Substitutions in a minibinder against a YbaB/EbfC family protein

The starting design was a helical minibinder of 66 residues, modelled with its second and third helices lying against a mostly helical surface of the target, a YbaB/EbfC family nucleoid-associated protein from the Parcubacteria group. All structures and effects described here were computed, not measured by experiment.

Target sequence: MFNKLKQFKDLRDQAKKIQKQMEDEILEVAKDGIRIKINGANEILELDIEDRLLKEKERLILAIKKVFKDAVHEVQKKMAKRMMGSDINFDALKKLGL

Starting binder: NRSERELRNSPIGIAIRLRRAFDIIENSDDEEEVLSAFSDLLELLAPYLREMKRMASEEEEEEEEQ

Structure prediction before any mutation:
Amino acid sequence: MFNKLKQFKDLRDQAKKIQKQMEDEILEVAKDGIRIKINGANEILELDIEDRLLKEKERLILAIKKVFKDAVHEVQKKMAKRMMGSDINFDALKKLGL
Amino acid sequence: NRSERELRNSPIGIAIRLRRAFDIIENSDDEEEVLSAFSDLLELLAPYLREMKRMASEEEEEEEEQ
């Protein structure tokens, strides 16, 4: 009973820590008239499109797809490095997650 | 089902699953739901763990070559 309540608090504390790590990793990619800001949880925070692209629908769609793919790849690499430098113990977390 | 697996593992699918897991863990009063969401969170972190191991191996190989 006591240990179960502490275990749940520990789970929530570790999840909050992981969430903070992922949300704190923010990067911006600007290419082909599109600027995207993304975090380590793959959430789009900002998206700006230059007016000149609004005339060319298919080019705009391709540019968005490419910029998003590039941003996801870059933030994923940075997240891996951030987690390597963190004190999060993933083996201990697996035991708590059962 | 291959289509469902591809969607779940897409960048947007991962973002949706992470947000859902974090929300459940923080706000749910259902212990089984919280434990299941935490298990989902750990599975979503597996690609980062694999990338971390890959980066560590590359550093070791570069040091040995010198």
């Amino acid at each position: 009973m006591f240990n179960k309540l502490k275990q749940f608090k520990d789970l929530r504390d570790q999840a909050k820590k992981i969430q903070k790590q992922m949300e704190d990793e923010i990067l911006e990619v600007a290419k082909d008239g599109i600027r995207i800001k993304i975090n380590g949880a793959n959430e789009i925070l900002e998206l700006d499109i230059e007016d000149r692209l609004l005339k060319e629908k298919e080019r705009l769609i391709l540019a968005i797809k490419k910029v998003f793919k590039d941003a996801v790849h870059e933030v994923q690499k940075k997240m891996a490095k951030r987690m390597m430098g963190s004190d999060i113990n993933f083996d201990a977390l697996k035991k708590l997650g059962l | 089902n291959r289509s469902e697996r591809e969607l779940r593992n897409s960048p947007i699918g991962i973002a949706i699953r992470l947000r859902r897991a974090f929300d459940i863990i923080e706000n749910s009063d259902d212990e089984e739901e919280v434990l299941s969401a935490f298990s989902d969170l750990l599975e979503l972190l597996a690609p980062y763990l694999r990338e971390m191991k890959r980066m560590a191996s590359e550093e070791e190989e570069e040091e040995e070559e010198q």

On binder helix 2, Leu18, Phe22 and Ile25 followed the target helix that runs through Arg12 and Met22, while binder Arg19 formed salt bridges with target Glu23 and Glu43. Helix 3 touched that same target helix and also reached the stretch from Gln76 to Lys94. Each step below was made on the template, meaning the best design up to that point.

The first step was I25W, under which predicted affinity for the target went down sharply. On helix 2, Ile25 had rested against target Arg12 and Ala15, with a backbone hydrogen bond to Arg12. The tryptophan variant could not be placed reliably, perhaps because an indole is too bulky for so close an approach between helices.

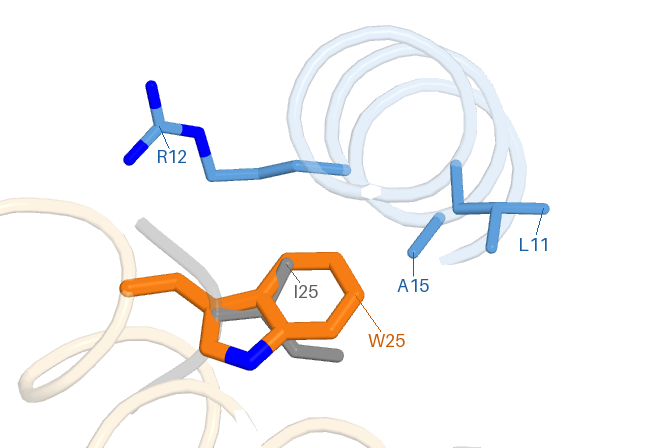
I25W beside target Leu11, Arg12 and Ala15, with the old side chain in gray, the new one in orange and target residues in blue. Only one of the repeated predictions is pictured each time, with dashes for its possible hydrogen bonds; the text goes by what most predictions agree on, which may be fewer bonds.

The predicted consequence of Y48E was greatly weakened binding. Tyr48, on helix 3, had sat among target Met22, Gln76, Met79 and Met83 and hydrogen bonded to the backbone of Gly40. No dependable complex emerged with glutamate, which presumably put a charge where the methionines favored a ring.

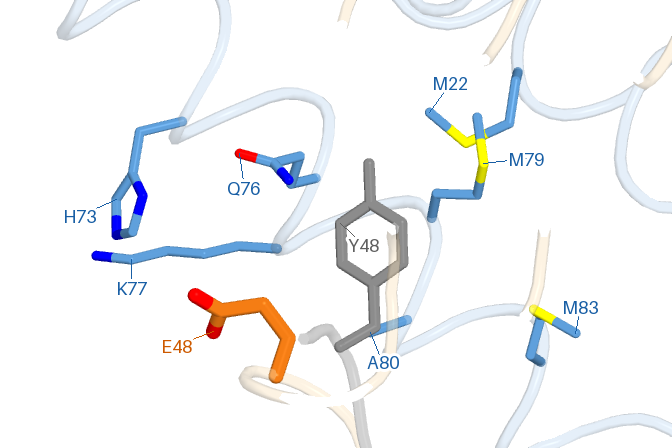
Y48E with target Met22, Gln76, Met79 and Met83.

It would seem that L45F left computed affinity far lower. Leu45 of helix 3 had fitted against target Ile18, Met22 and Phe90, whereas the variant's position was uncertain. Phenylalanine is also hydrophobic, so size or shape was the likelier problem.

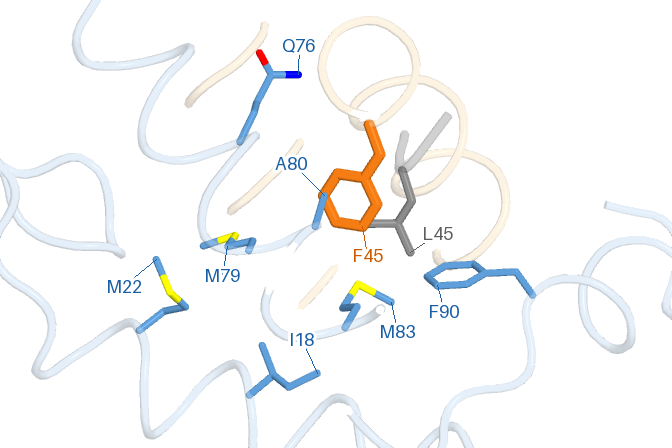
L45F among target Ile18, Met22, Met83 and Phe90.

In the F22H variant, the binder's modelled hold on the target was much weaker. Phe22 of helix 2 had covered target Ile18, Gln19 and Met22. Histidine gave no trustworthy arrangement, which suggests that a smaller, polar ring suits this largely greasy patch poorly.

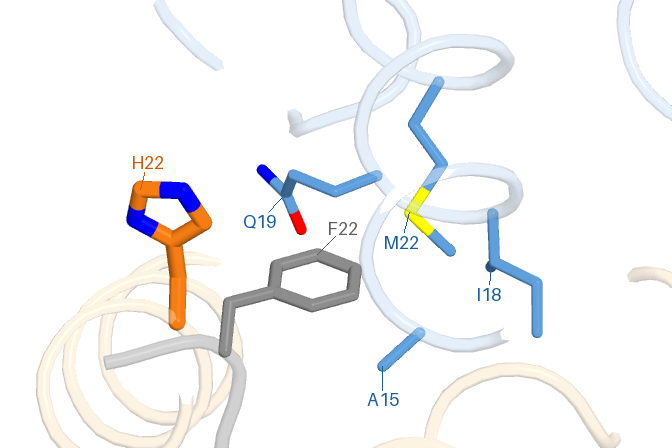
F22H facing target Ala15, Ile18, Gln19 and Met22.

Under E31P, predicted affinity held roughly steady, and the template was kept. Glu31, early in helix 3, had touched target Phe8 and formed a salt bridge with Lys4. Proline retained only the Phe8 contact, and binder Met55 lost target Lys81. The salt bridge apparently mattered little, and proline is often tolerated in the first turn of a helix.

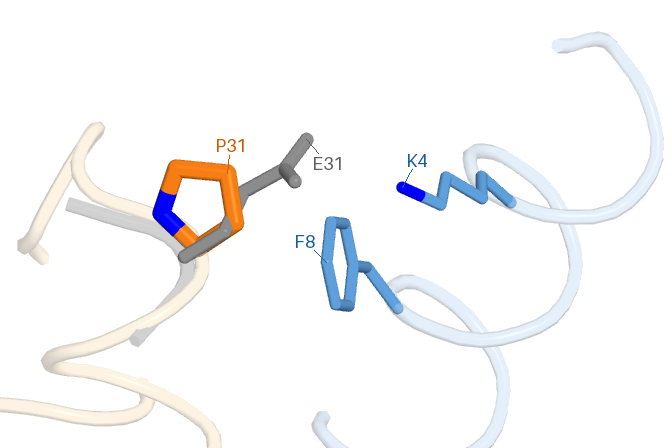
E31P near target Lys4 and Phe8.

M52D resulted in severely weakened predicted binding. Met52 of helix 3 had nestled among target Ala80, Met83, Met84 and Phe90. The variant found no reliable fit, plausibly because a short, charged aspartate cannot fill that nonpolar site and is costly to strip of water.

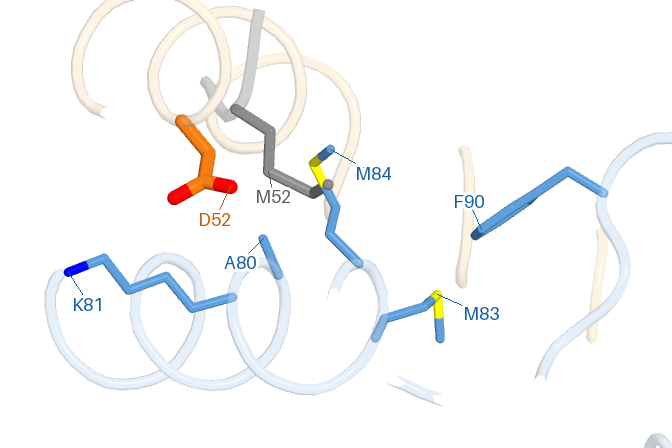
M52D with target Ala80, Met83, Met84 and Phe90.

E26L appeared to leave predicted affinity higher, and this variant became the template. On helix 2, Glu26 had leaned on target Lys16 without forming a salt bridge. Leucine reached both Lys16 and Arg12, probably using the hydrocarbon stems that such basic residues offer. Elsewhere, binder Phe22 gained target Ala15, while binder Leu41 and Leu45 lost target Ile18 and Met22, respectively.

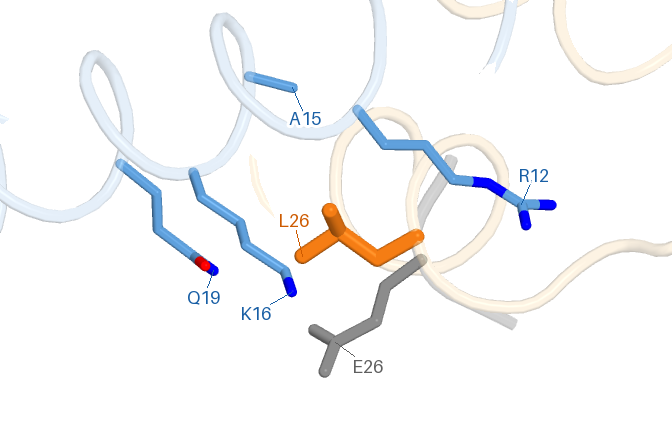
E26L alongside target Arg12, Ala15, Lys16 and Gln19.

In the I14V variant, the binder's expected hold was essentially unchanged, and the substitution was not adopted. Both side chains only grazed target Asn42 from helix 2, so trimming a carbon presumably removed little from the interface.

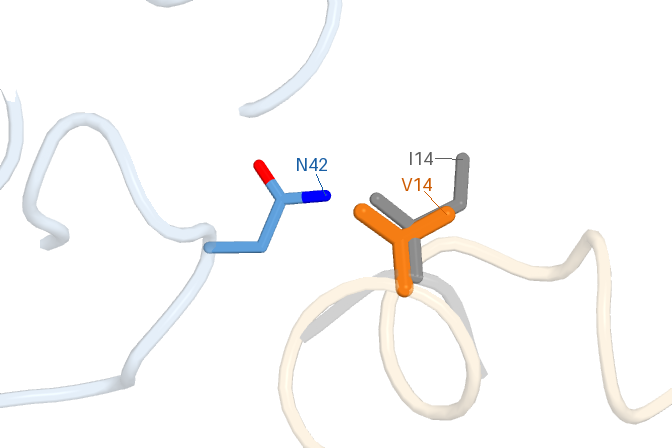
I14V next to target Asn42.

Under S39W, computed affinity went up, giving a new template. Ser39 of helix 3 had made no consistent contact. Tryptophan reached target Lys94, Gly97 and Leu98 and hydrogen bonded to the Gly97 backbone, while binder Leu42 picked up target Phe90 and Lys94. The indole likely helped by spanning a gap to the target's C-terminal end, offering both a broad surface and a hydrogen bond donor.

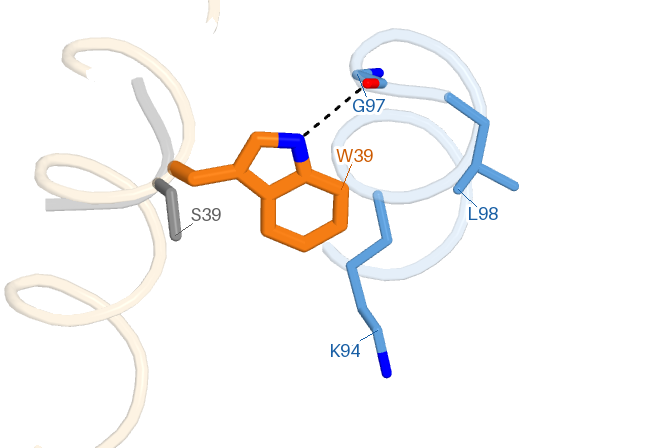
S39W with target Lys94, Gly97 and Leu98.

The modelled consequence of E31D was weakened binding. In this template, Glu31 touched only target Phe8. Aspartate added a salt bridge to target Lys4, and binder Glu51 and Met55 gained contacts too. However, binder Trp39 lost target Lys94 and its hydrogen bond to Gly97, which may have outweighed those gains.

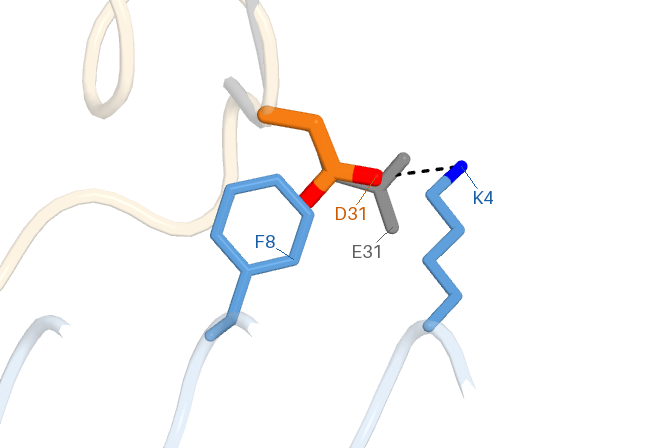
E31D near target Lys4 and Phe8.

It would seem that A56L left predicted affinity lower. Ala56, far along helix 3, had only brushed target Met84, and leucine found no lasting partner. Binder Trp39 lost target Lys94 and binder Leu42 lost target Phe90, so the added bulk may have shifted the binder with nothing in return.

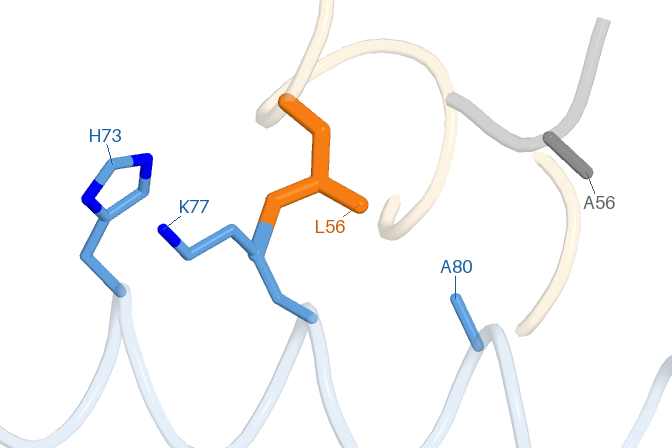
A56L, with the old binder laid onto the new pose, near target His73, Lys77 and Ala80.

In the L35I variant, the binder's computed hold was weaker. Leu35 of helix 3 had spanned target Phe8 and Gly97, but isoleucine merely skimmed Gly97. Binder Trp39 also lost target Lys94, and binder Leu42 lost target Phe90 and Leu93. These side chains are isomers, so branching nearer the backbone probably spoiled the fit.

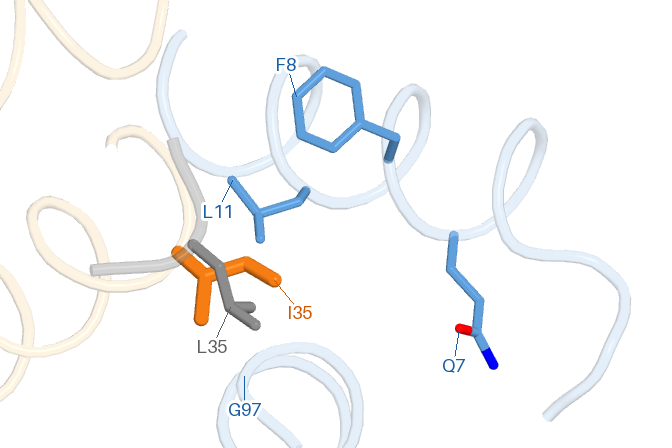
L35I among target Gln7, Phe8, Leu11 and Gly97.

Under L45M, predicted affinity went down. Methionine kept leucine's contact with target Ile18 and added Met83, and binder Glu51 and Met55 gained contacts around target Ala80. Meanwhile, binder Trp39 and Leu42 both lost target Lys94, and Leu42 also lost target Phe90. Taken with L45F, this suggested a site shaped for leucine, where a longer or bulkier side chain disturbs the packing.

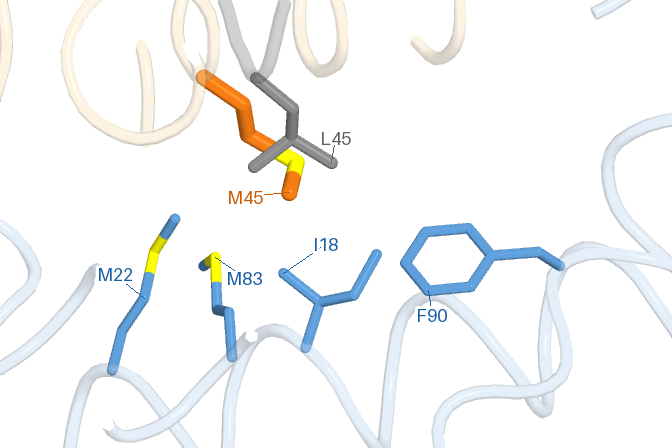
L45M among target Ile18, Met22, Met83 and Phe90.

F22V brought greatly weakened binding in the prediction. Phe22 by then lay across target Ala15, Ile18, Gln19 and Met22, and with valine no convincing complex formed. Since both a polar ring and a small hydrophobe fared badly, the patch seemed to need a side chain that is broad as well as nonpolar.

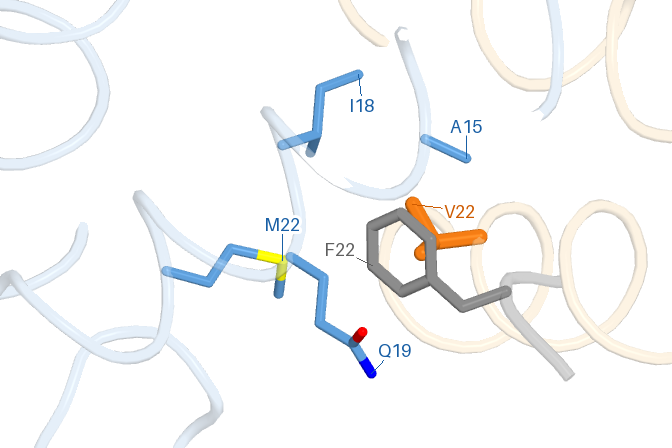
F22V facing target Ala15, Ile18, Gln19 and Met22.

The next step combined N1S, E31D and E51L, which together appeared to leave predicted affinity higher, and all three entered the template. Position 1, in a loop, stayed clear of steady contact, and position 31 touched target Phe8 before and after. On helix 3, Glu51 had lacked a regular partner in the previous template, whereas leucine settled against target Lys77 and Ala80. Binder Met55 also regained target Lys81. The new nonpolar contact is a plausible explanation, especially as E31D alone had been unfavorable, but E51L was never tested separately.

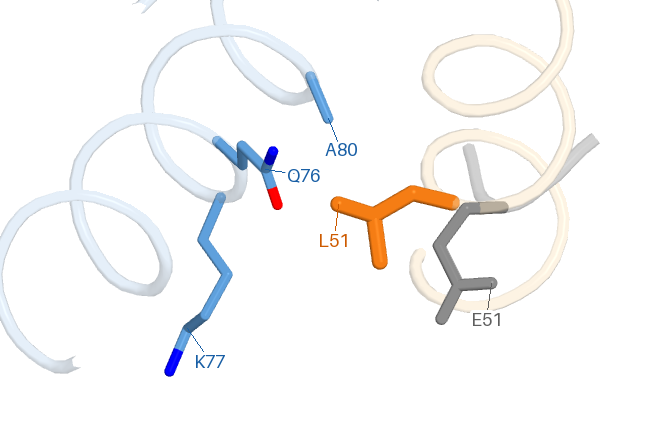
E51L beside target Gln76, Lys77 and Ala80.

In the L49V variant, the binder's modelled hold was about the same, and the template kept its leucine. Either residue reached target Phe90 from helix 3, so a smaller hydrophobe seemed sufficient there.

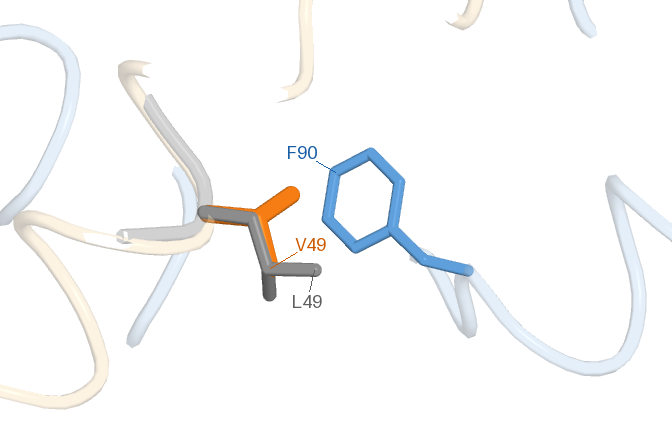
L49V next to target Phe90.

Under I14V, now made on the updated template, predicted affinity again held about steady, and Ile14 stayed. Both residues had only glancing contact with target Asn42, as would fit a position on the rim of the interface.

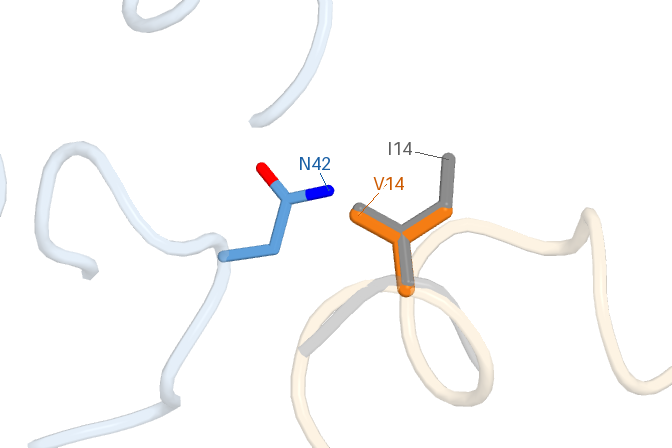
I14V beside target Asn42.

The best design overall carried N1S, E26L, E31D, S39W and E51L. It was predicted to bind far better than the starting design, and its interface was modelled with confidence.

Final binder: SRSERELRNSPIGIAIRLRRAFDIILNSDDDEEVLSAFWDLLELLAPYLRLMKRMASEEEEEEEEQ

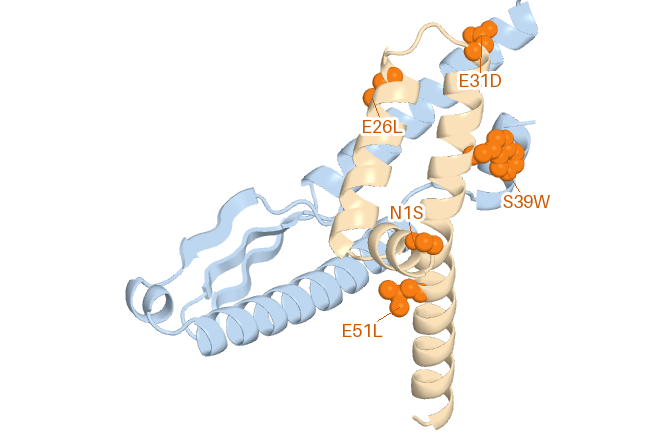
The whole final complex, with the target in pale blue, the binder in pale orange and the side chains that differ from the start as orange spheres.

For this target, the predictions favored a closely fitted, mostly nonpolar binder face: Phe22 and Ile25 on helix 2, and Leu35, Leu45, Tyr48 and Met52 on helix 3. That meant broad aromatics at 22 and 48, a moderately sized hydrophobe at 25, leucine's particular shape at 35 and 45, and a long nonpolar chain at 52. The salt bridges of binder Arg19 were present in both the starting and final designs, but their contribution was never tested.

Around that core, the predictions favored leucine at 26 against target Arg12 and Lys16, tryptophan at 39 reaching target Gly97, and possibly leucine at 51 against target Lys77 and Ala80. Binder positions 14 and 49 tolerated valine, and a salt bridge from position 31 seemed dispensable. They disfavored acidic residues facing the target's methionines, a small or polar side chain at 22, extra bulk at 25, 45 or 56, and changes that loosened binder Trp39 and Leu42 from the target's C-terminal end.